# A nanobody against the periplasmic mercury ion-binding protein

The site on this periplasmic mercury ion-binding protein combines strands, helices and loops, and mixes apolar side chains with polar groups. A binder has to cover the apolar surface without leaving any polar group it buries short of a partner. Here the binder is a nanobody, numbered sequentially along its chain rather than by an antibody scheme. All structures and outcomes come from computation, not from measurements of binding.

Target sequence: MSHEKTVLRWASVLSLLTAPTWASIQTVMLSVSSMNCPVCPITVKKALNKVPGVSKTNMNFEKRQAIVTFDDAKTSVDALTRATRDAGYPSVLAGSRNE

Starting nanobody: QVQLVESGGGLVQAGGSLRLSCAASGRTDGILATGWFRQAQGKEREFVATIRSYDDETYYTNSVKGRFTISRDDATNTVYLQMNSLKPEDTAIYYCAAGLRWSPSTFRGPSRYPYWGQGTQVTVSS

This is the structural model for those sequences.
Amino acid sequence: MSHEKTVLRWASVLSLLTAPTWASIQTVMLSVSSMNCPVCPITVKKALNKVPGVSKTNMNFEKRQAIVTFDDAKTSVDALTRATRDAGYPSVLAGSRNE
Amino acid sequence: QVQLVESGGGLVQAGGSLRLSCAASGRTDGILATGWFRQAQGKEREFVATIRSYDDETYYTNSVKGRFTISRDDATNTVYLQMNSLKPEDTAIYYCAAGLRWSPSTFRGPSRYPYWGQGTQVTVSS
């Protein structure tokens, strides 16, 4: 009985130790409604790519969206939205109520 | 909020086909992945298939590969599951689920999908 408890605790530790590094990789959509010009996506993409932990940024100007792949151990959605705001293009996580 | 409504379930003989539909409404612009889970009586809900909204990449559980096809129509905000060569083991309630984030390590988990439909029964008789 206590051996089974010990095995479960060791199995949990082993799972944590073997977690792949890409386990922290996420992709989100940002709504960037302020992109009203053909060159706006260039500025937004540059701002997002400068954030440490961002590995991929794809822009969809027609939908006013940025699709951002990042390491959530290194950065966060809040850091992404801050980067676009500081570049002059406020953004929110798409589907969010907060603007 | 996102609301999901499944349709297309029913009774079918083994070897037959069904097409499930999942219509999304509400604030659908943030959906990154829409997928299907199923739950057979007395079993845990299990991942079936998912499709990513921005590149249409698809993922399937092994037991349905080659038989089930997931697809998406952006104009109608609808995701389909074409189920061919149905087996009695496919009998379950099928749930549509939608997520706002994508994680390559965890997308098969139901916790990655905050929005769920009510489910549609699929029954495959031998």

Each candidate carries one substitution and is compared with the baseline, the best design up to that point.

## G30L

Gly30, in the nanobody's CDR1, only grazes the target's Ala94 and Gly95. With leucine there, the candidate is a better predicted binder and becomes the baseline. Leu30 packs against both loop residues, probably burying surface that glycine leaves open. The nanobody's Arg27 also gains a salt bridge to target Glu99 and its Leu32 reaches target Ile67, while its Asp74 loses a salt bridge to target Lys63.

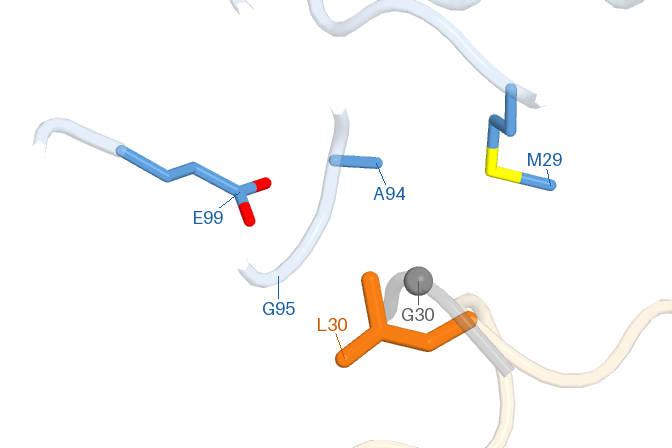
G30L beside target Ala94, Gly95 and Glu99, with the old side chain gray, the new one orange and target residues blue. In every panel, a dashed line is a polar contact in that particular model; the text follows the consensus of the predictions, so the two can differ.

## S103L

Ser103, in CDR3, hydrogen-bonds to the backbone of target Ile25. Leucine gives a far poorer predicted binder. It packs on target Gln26, but the hydrogen bond goes, and the nanobody's Ser105 loses its hold on target Trp22 and Ala23. The larger side chain seems to unseat this stretch of the loop.

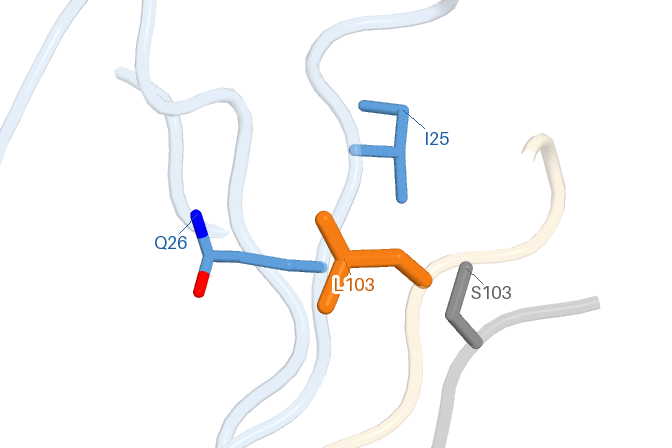
S103L with target Ile25 and Gln26.

## S105V

Ser105 of CDR3 rests on the target's helical Trp22 and Ala23 and hydrogen-bonds to the Ala23 backbone. The valine candidate is a poorer predicted binder. Valine keeps the packing but has no hydroxyl for that bond, and the nanobody's Ser103 loses its bond to target Ile25. A small polar side chain probably fits better here.

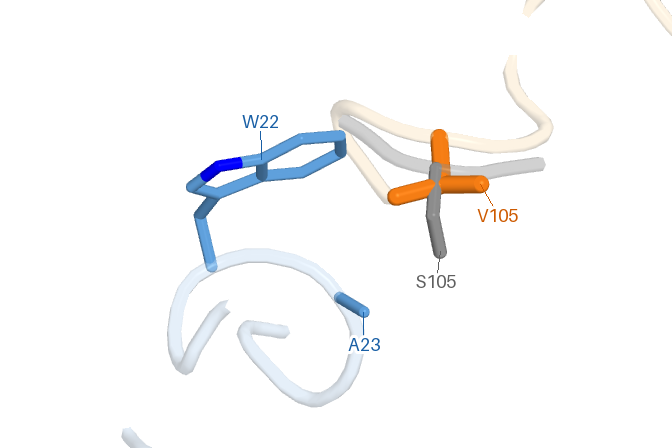
S105V with target Trp22 and Ala23.

## W102S

Trp102, in CDR3, makes a backbone-to-backbone hydrogen bond with Thr27 in a target strand. Substituting serine yields a much poorer predicted binder, which cannot be placed on the target with confidence. Serine has the same backbone groups, so the indole presumably helps to seat or shape the loop.

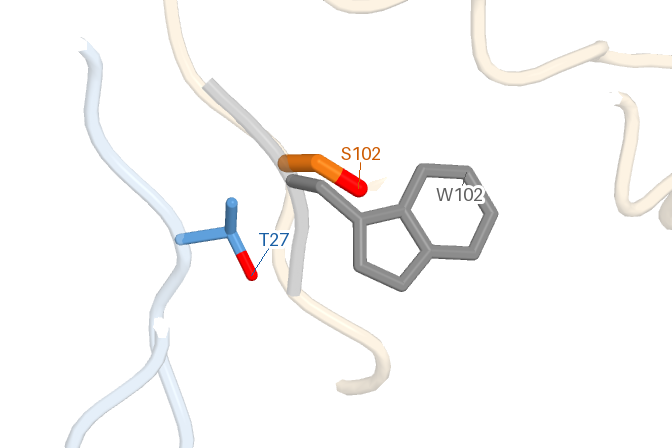
W102S with target Thr27.

## W102T

Threonine now replaces the same tryptophan, whose backbone pairs with target Thr27. This candidate is a far poorer predicted binder, and its pose shifts. Thr102 packs on target Val28, which the nanobody's Leu32 and Arg101 leave, and Arg101 pairs with the backbone of target Met29. Target Lys56 gains a salt bridge to the nanobody's Asp55 but also sits near its like-charged Arg52. Without the indole, the loop apparently cannot hold its register along the strand.

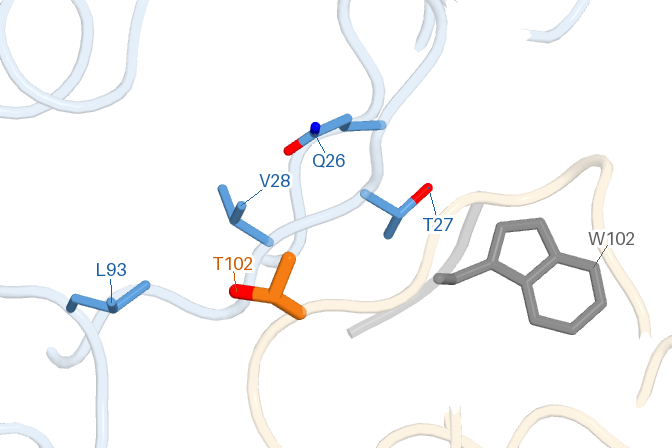
W102T with target Gln26, Thr27, Val28 and Leu93, the baseline laid onto the candidate's pose.

## Y54W

Tyr54, in CDR2, lies against the target's strand residues Thr27 and Ile67. Tryptophan makes a better predicted binder, and Y54W joins G30L in the baseline. The partners are unchanged, so the broader ring probably just covers them more fully.

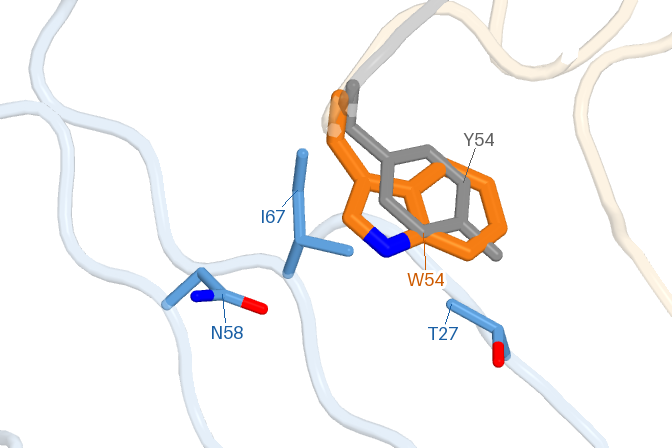
Y54W with target Thr27, Asn58 and Ile67.

## W54L

Leucine takes the place of the new Trp54 over target Thr27 and Ile67. The result is a poorer predicted binder. Leu54 reaches only Ile67, and the nanobody's Gln1 loses a hydrogen bond to the backbone of target Gly95. Hydrophobicity alone seems insufficient, since spanning the patch takes a broad ring.

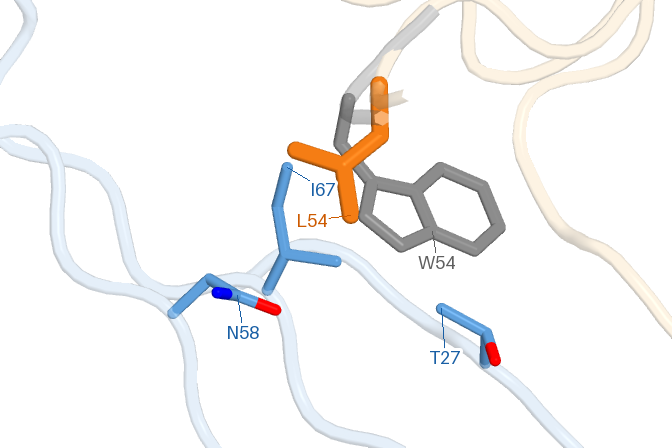
W54L with target Thr27, Asn58 and Ile67.

## P104R

Pro104 of CDR3 packs on target Trp22 and Ile25. With arginine, predicted binding is about the same, and proline stays. Arg104 leaves Trp22 but packs on Ile25 and pairs with its backbone, which proline, lacking an amide hydrogen, is less equipped to do. The nanobody's Ser103 and Ser105 switch their hydrogen bonds to target Gln26 and Ser24, respectively. The gains and losses appear to cancel.

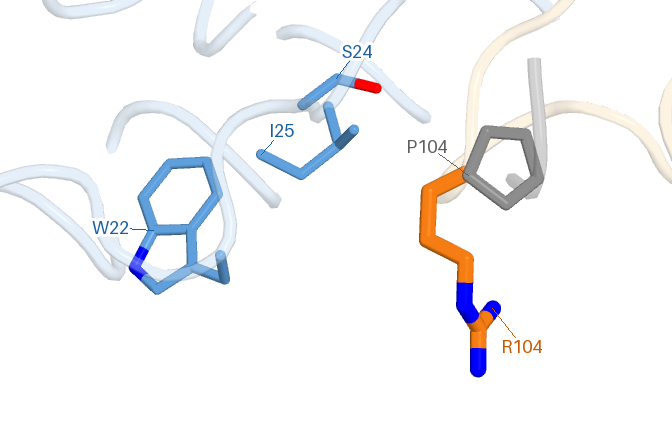
P104R with target Trp22, Ser24 and Ile25.

## S105I

Isoleucine replaces Ser105, which packs on target Trp22 and Ala23 and bonds to the latter's backbone. It gives a poorer predicted binder. As with valine, the packing survives while the hydrogen bonds from nanobody positions 103 and 105 disappear, and here Pro104 also leaves target Trp22. P104R loses those same bonds harmlessly but replaces them, so branched apolar bulk with no polar compensation may be the problem.

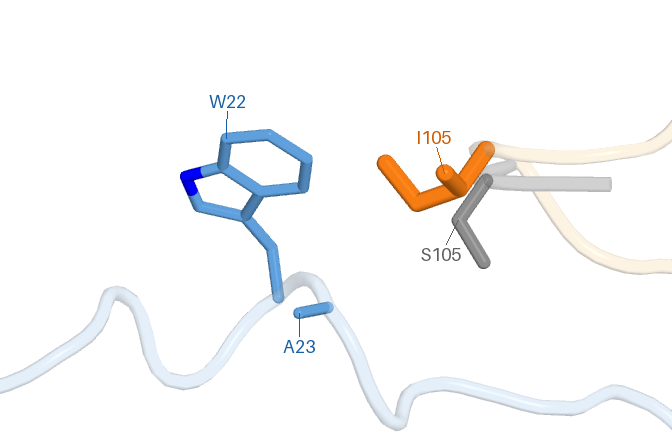
S105I with target Trp22 and Ala23.

## W102R

In the current baseline, Trp102 both packs on target Thr27 and pairs with its backbone. The arginine candidate is a much poorer predicted binder and has no reliable pose. Together with serine and threonine, this suggests that the position needs the flat, largely apolar indole, for which a long charged side chain is no substitute.

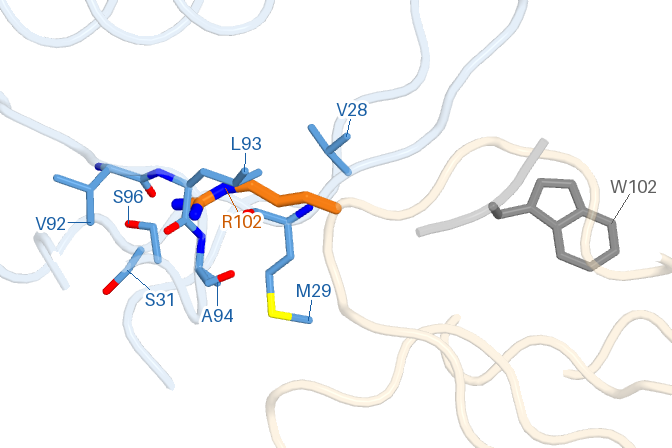
W102R laid onto the baseline's pose, with target residues including Val28, Met29, Leu93 and Ala94.

## R27K

The nanobody's Arg27, in CDR1, forms a salt bridge with target Glu99. Lysine keeps the charge, yet the candidate is a poorer predicted binder. Lys27 finds no lasting partner, and the return of the bridge from nanobody Asp74 to target Lys63 does not make up the difference. Arginine's reach and forked guanidinium probably suit the carboxylate better.

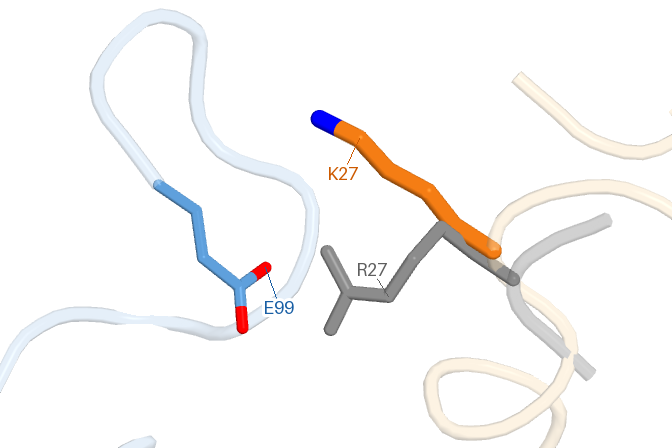
R27K with target Glu99.

## R101S

Arg101 of CDR3 packs on target Val28. Shortening it to serine makes neither a better nor a poorer predicted binder, so arginine is kept. Ser101 only brushes target Thr27 and Val28, which suggests that the original packing contributes little.

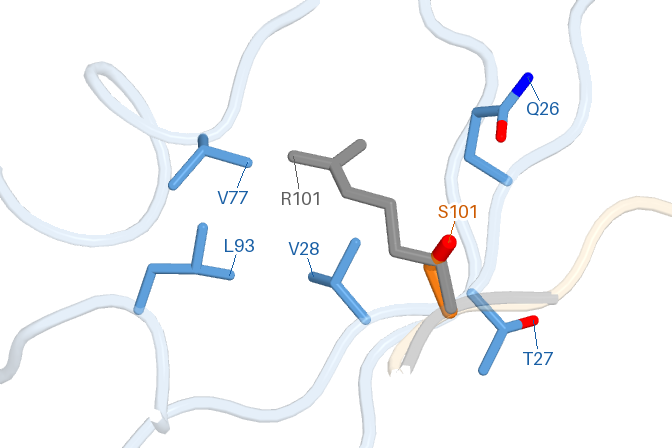
R101S with target Gln26, Thr27, Val28, Val77 and Leu93.

## S103T

Threonine adds a methyl group to Ser103, the hydrogen-bond partner of the target's Ile25 backbone. Predicted binding is essentially unchanged, and serine remains. Thr103 makes only glancing contact with target Ile25 and Gln26, and the nanobody's Ser105 leaves target Ala23, but its Arg101 gains a hydrogen bond to Gln26. The serine's bond is therefore dispensable here, and leucine's large penalty more likely reflects its size or apolar character.

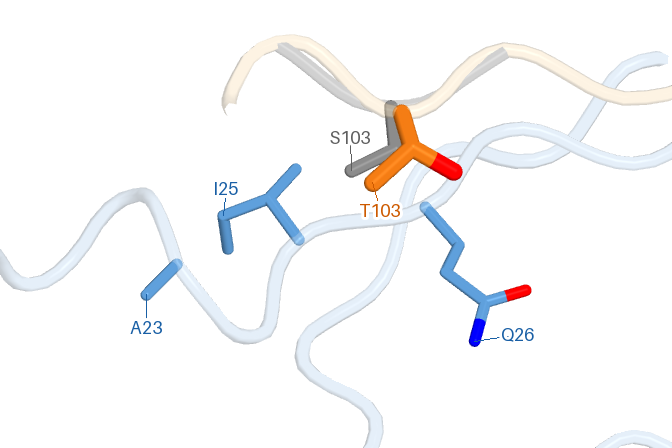
S103T with target Ala23, Ile25 and Gln26.

## D29Y

Asp29, in CDR1, hydrogen-bonds to target Gln65. A poorer predicted binder results from tyrosine. Tyr29 bonds to Gln65 through backbone instead, and the nanobody's Gln1 lets go of target Gly95. A short carboxylate may suit the glutamine better, although these contacts explain the loss only weakly.

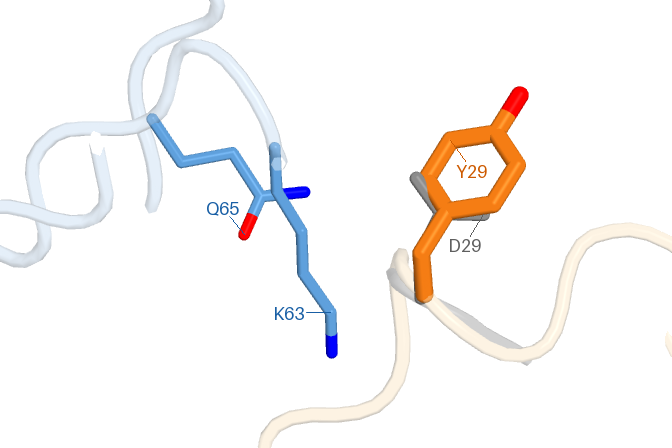
D29Y with target Lys63 and Gln65.

## L30G

This substitution returns Leu30, packed on target Ala94 and Gly95, to glycine while keeping Trp54. The candidate is a poorer predicted binder. Gly30 hardly reaches the loop, the bridge from nanobody Arg27 to target Glu99 breaks, and the one from Asp74 to target Lys63 returns. This mirrors G30L and suggests that leucine both covers the loop and positions CDR1.

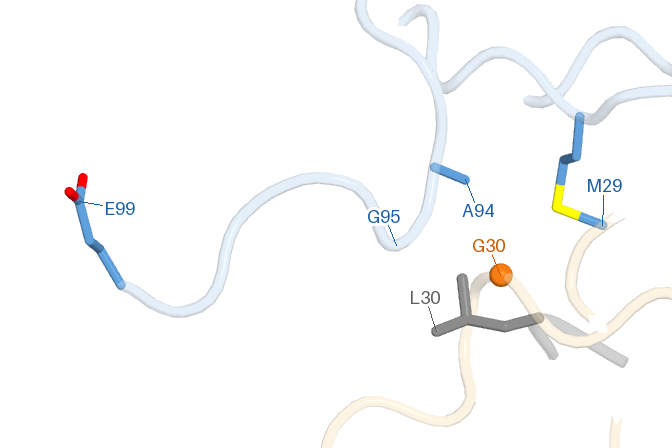
L30G with target Met29, Ala94, Gly95 and Glu99.

## L32R

Leu32 of CDR1 sits among the target's Thr27, Val28, Met29 and Ile67. Arginine produces a far poorer predicted binder, with no dependable placement on the target. The likely cause is a long, charged side chain forced into a mostly apolar patch.

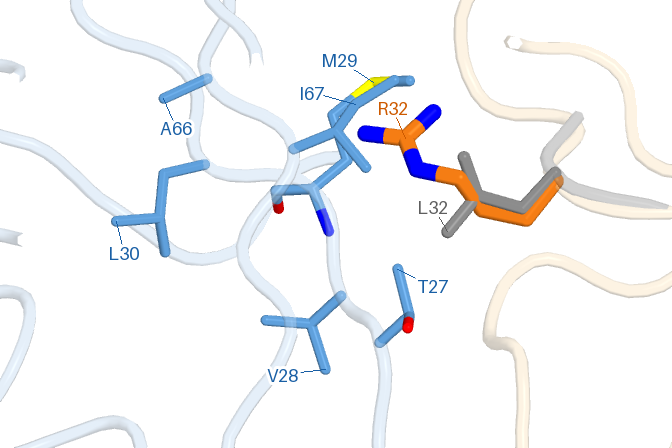
L32R laid onto the baseline's pose, with target residues including Thr27, Val28, Met29 and Ile67.

## What this target asks of a binder

The best design carries G30L/Y54W. It is a far better predicted binder than the starting nanobody, and its interface is modelled with confidence.

Final nanobody: QVQLVESGGGLVQAGGSLRLSCAASGRTDLILATGWFRQAQGKEREFVATIRSWDDETYYTNSVKGRFTISRDDATNTVYLQMNSLKPEDTAIYYCAAGLRWSPSTFRGPSRYPYWGQGTQVTVSS

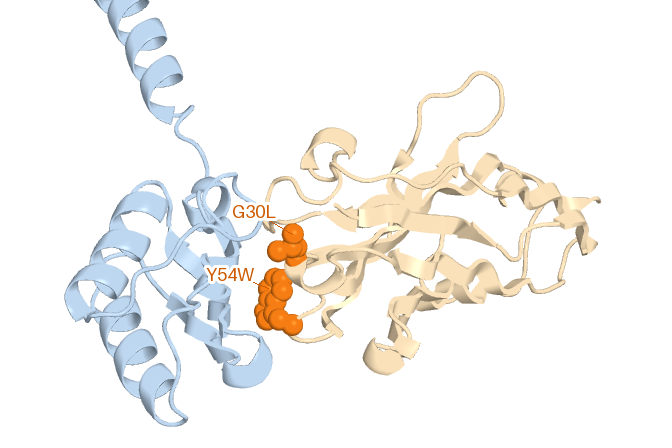
The final complex, with the target pale blue, the nanobody pale orange and the substituted side chains as orange spheres.

The predictions favor apolar cover for the target's strands, centered on Thr27. The nanobody supplies this with tryptophan at 102, whose backbone also pairs with the strand, leucine at 32, and a broad aromatic at 54, preferably tryptophan. Leucine at 30 extends the cover to the target's Ala94 and Gly95.

Around that core, the predictions favor arginine at 27 for target Glu99, aspartate at 29 for target Gln65, serine or threonine at 103, and serine at 105 against target Trp22 and Ala23. Positions 101 and 104 each tolerate the one alternative tried.

The substitutions predicted to cost most are replacing Trp102, putting a charge at 32 and putting apolar bulk at 103. Branched apolar side chains at 105, leucine at 54, lysine at 27, tyrosine at 29 and glycine at 30 carry smaller predicted penalties and are also best avoided.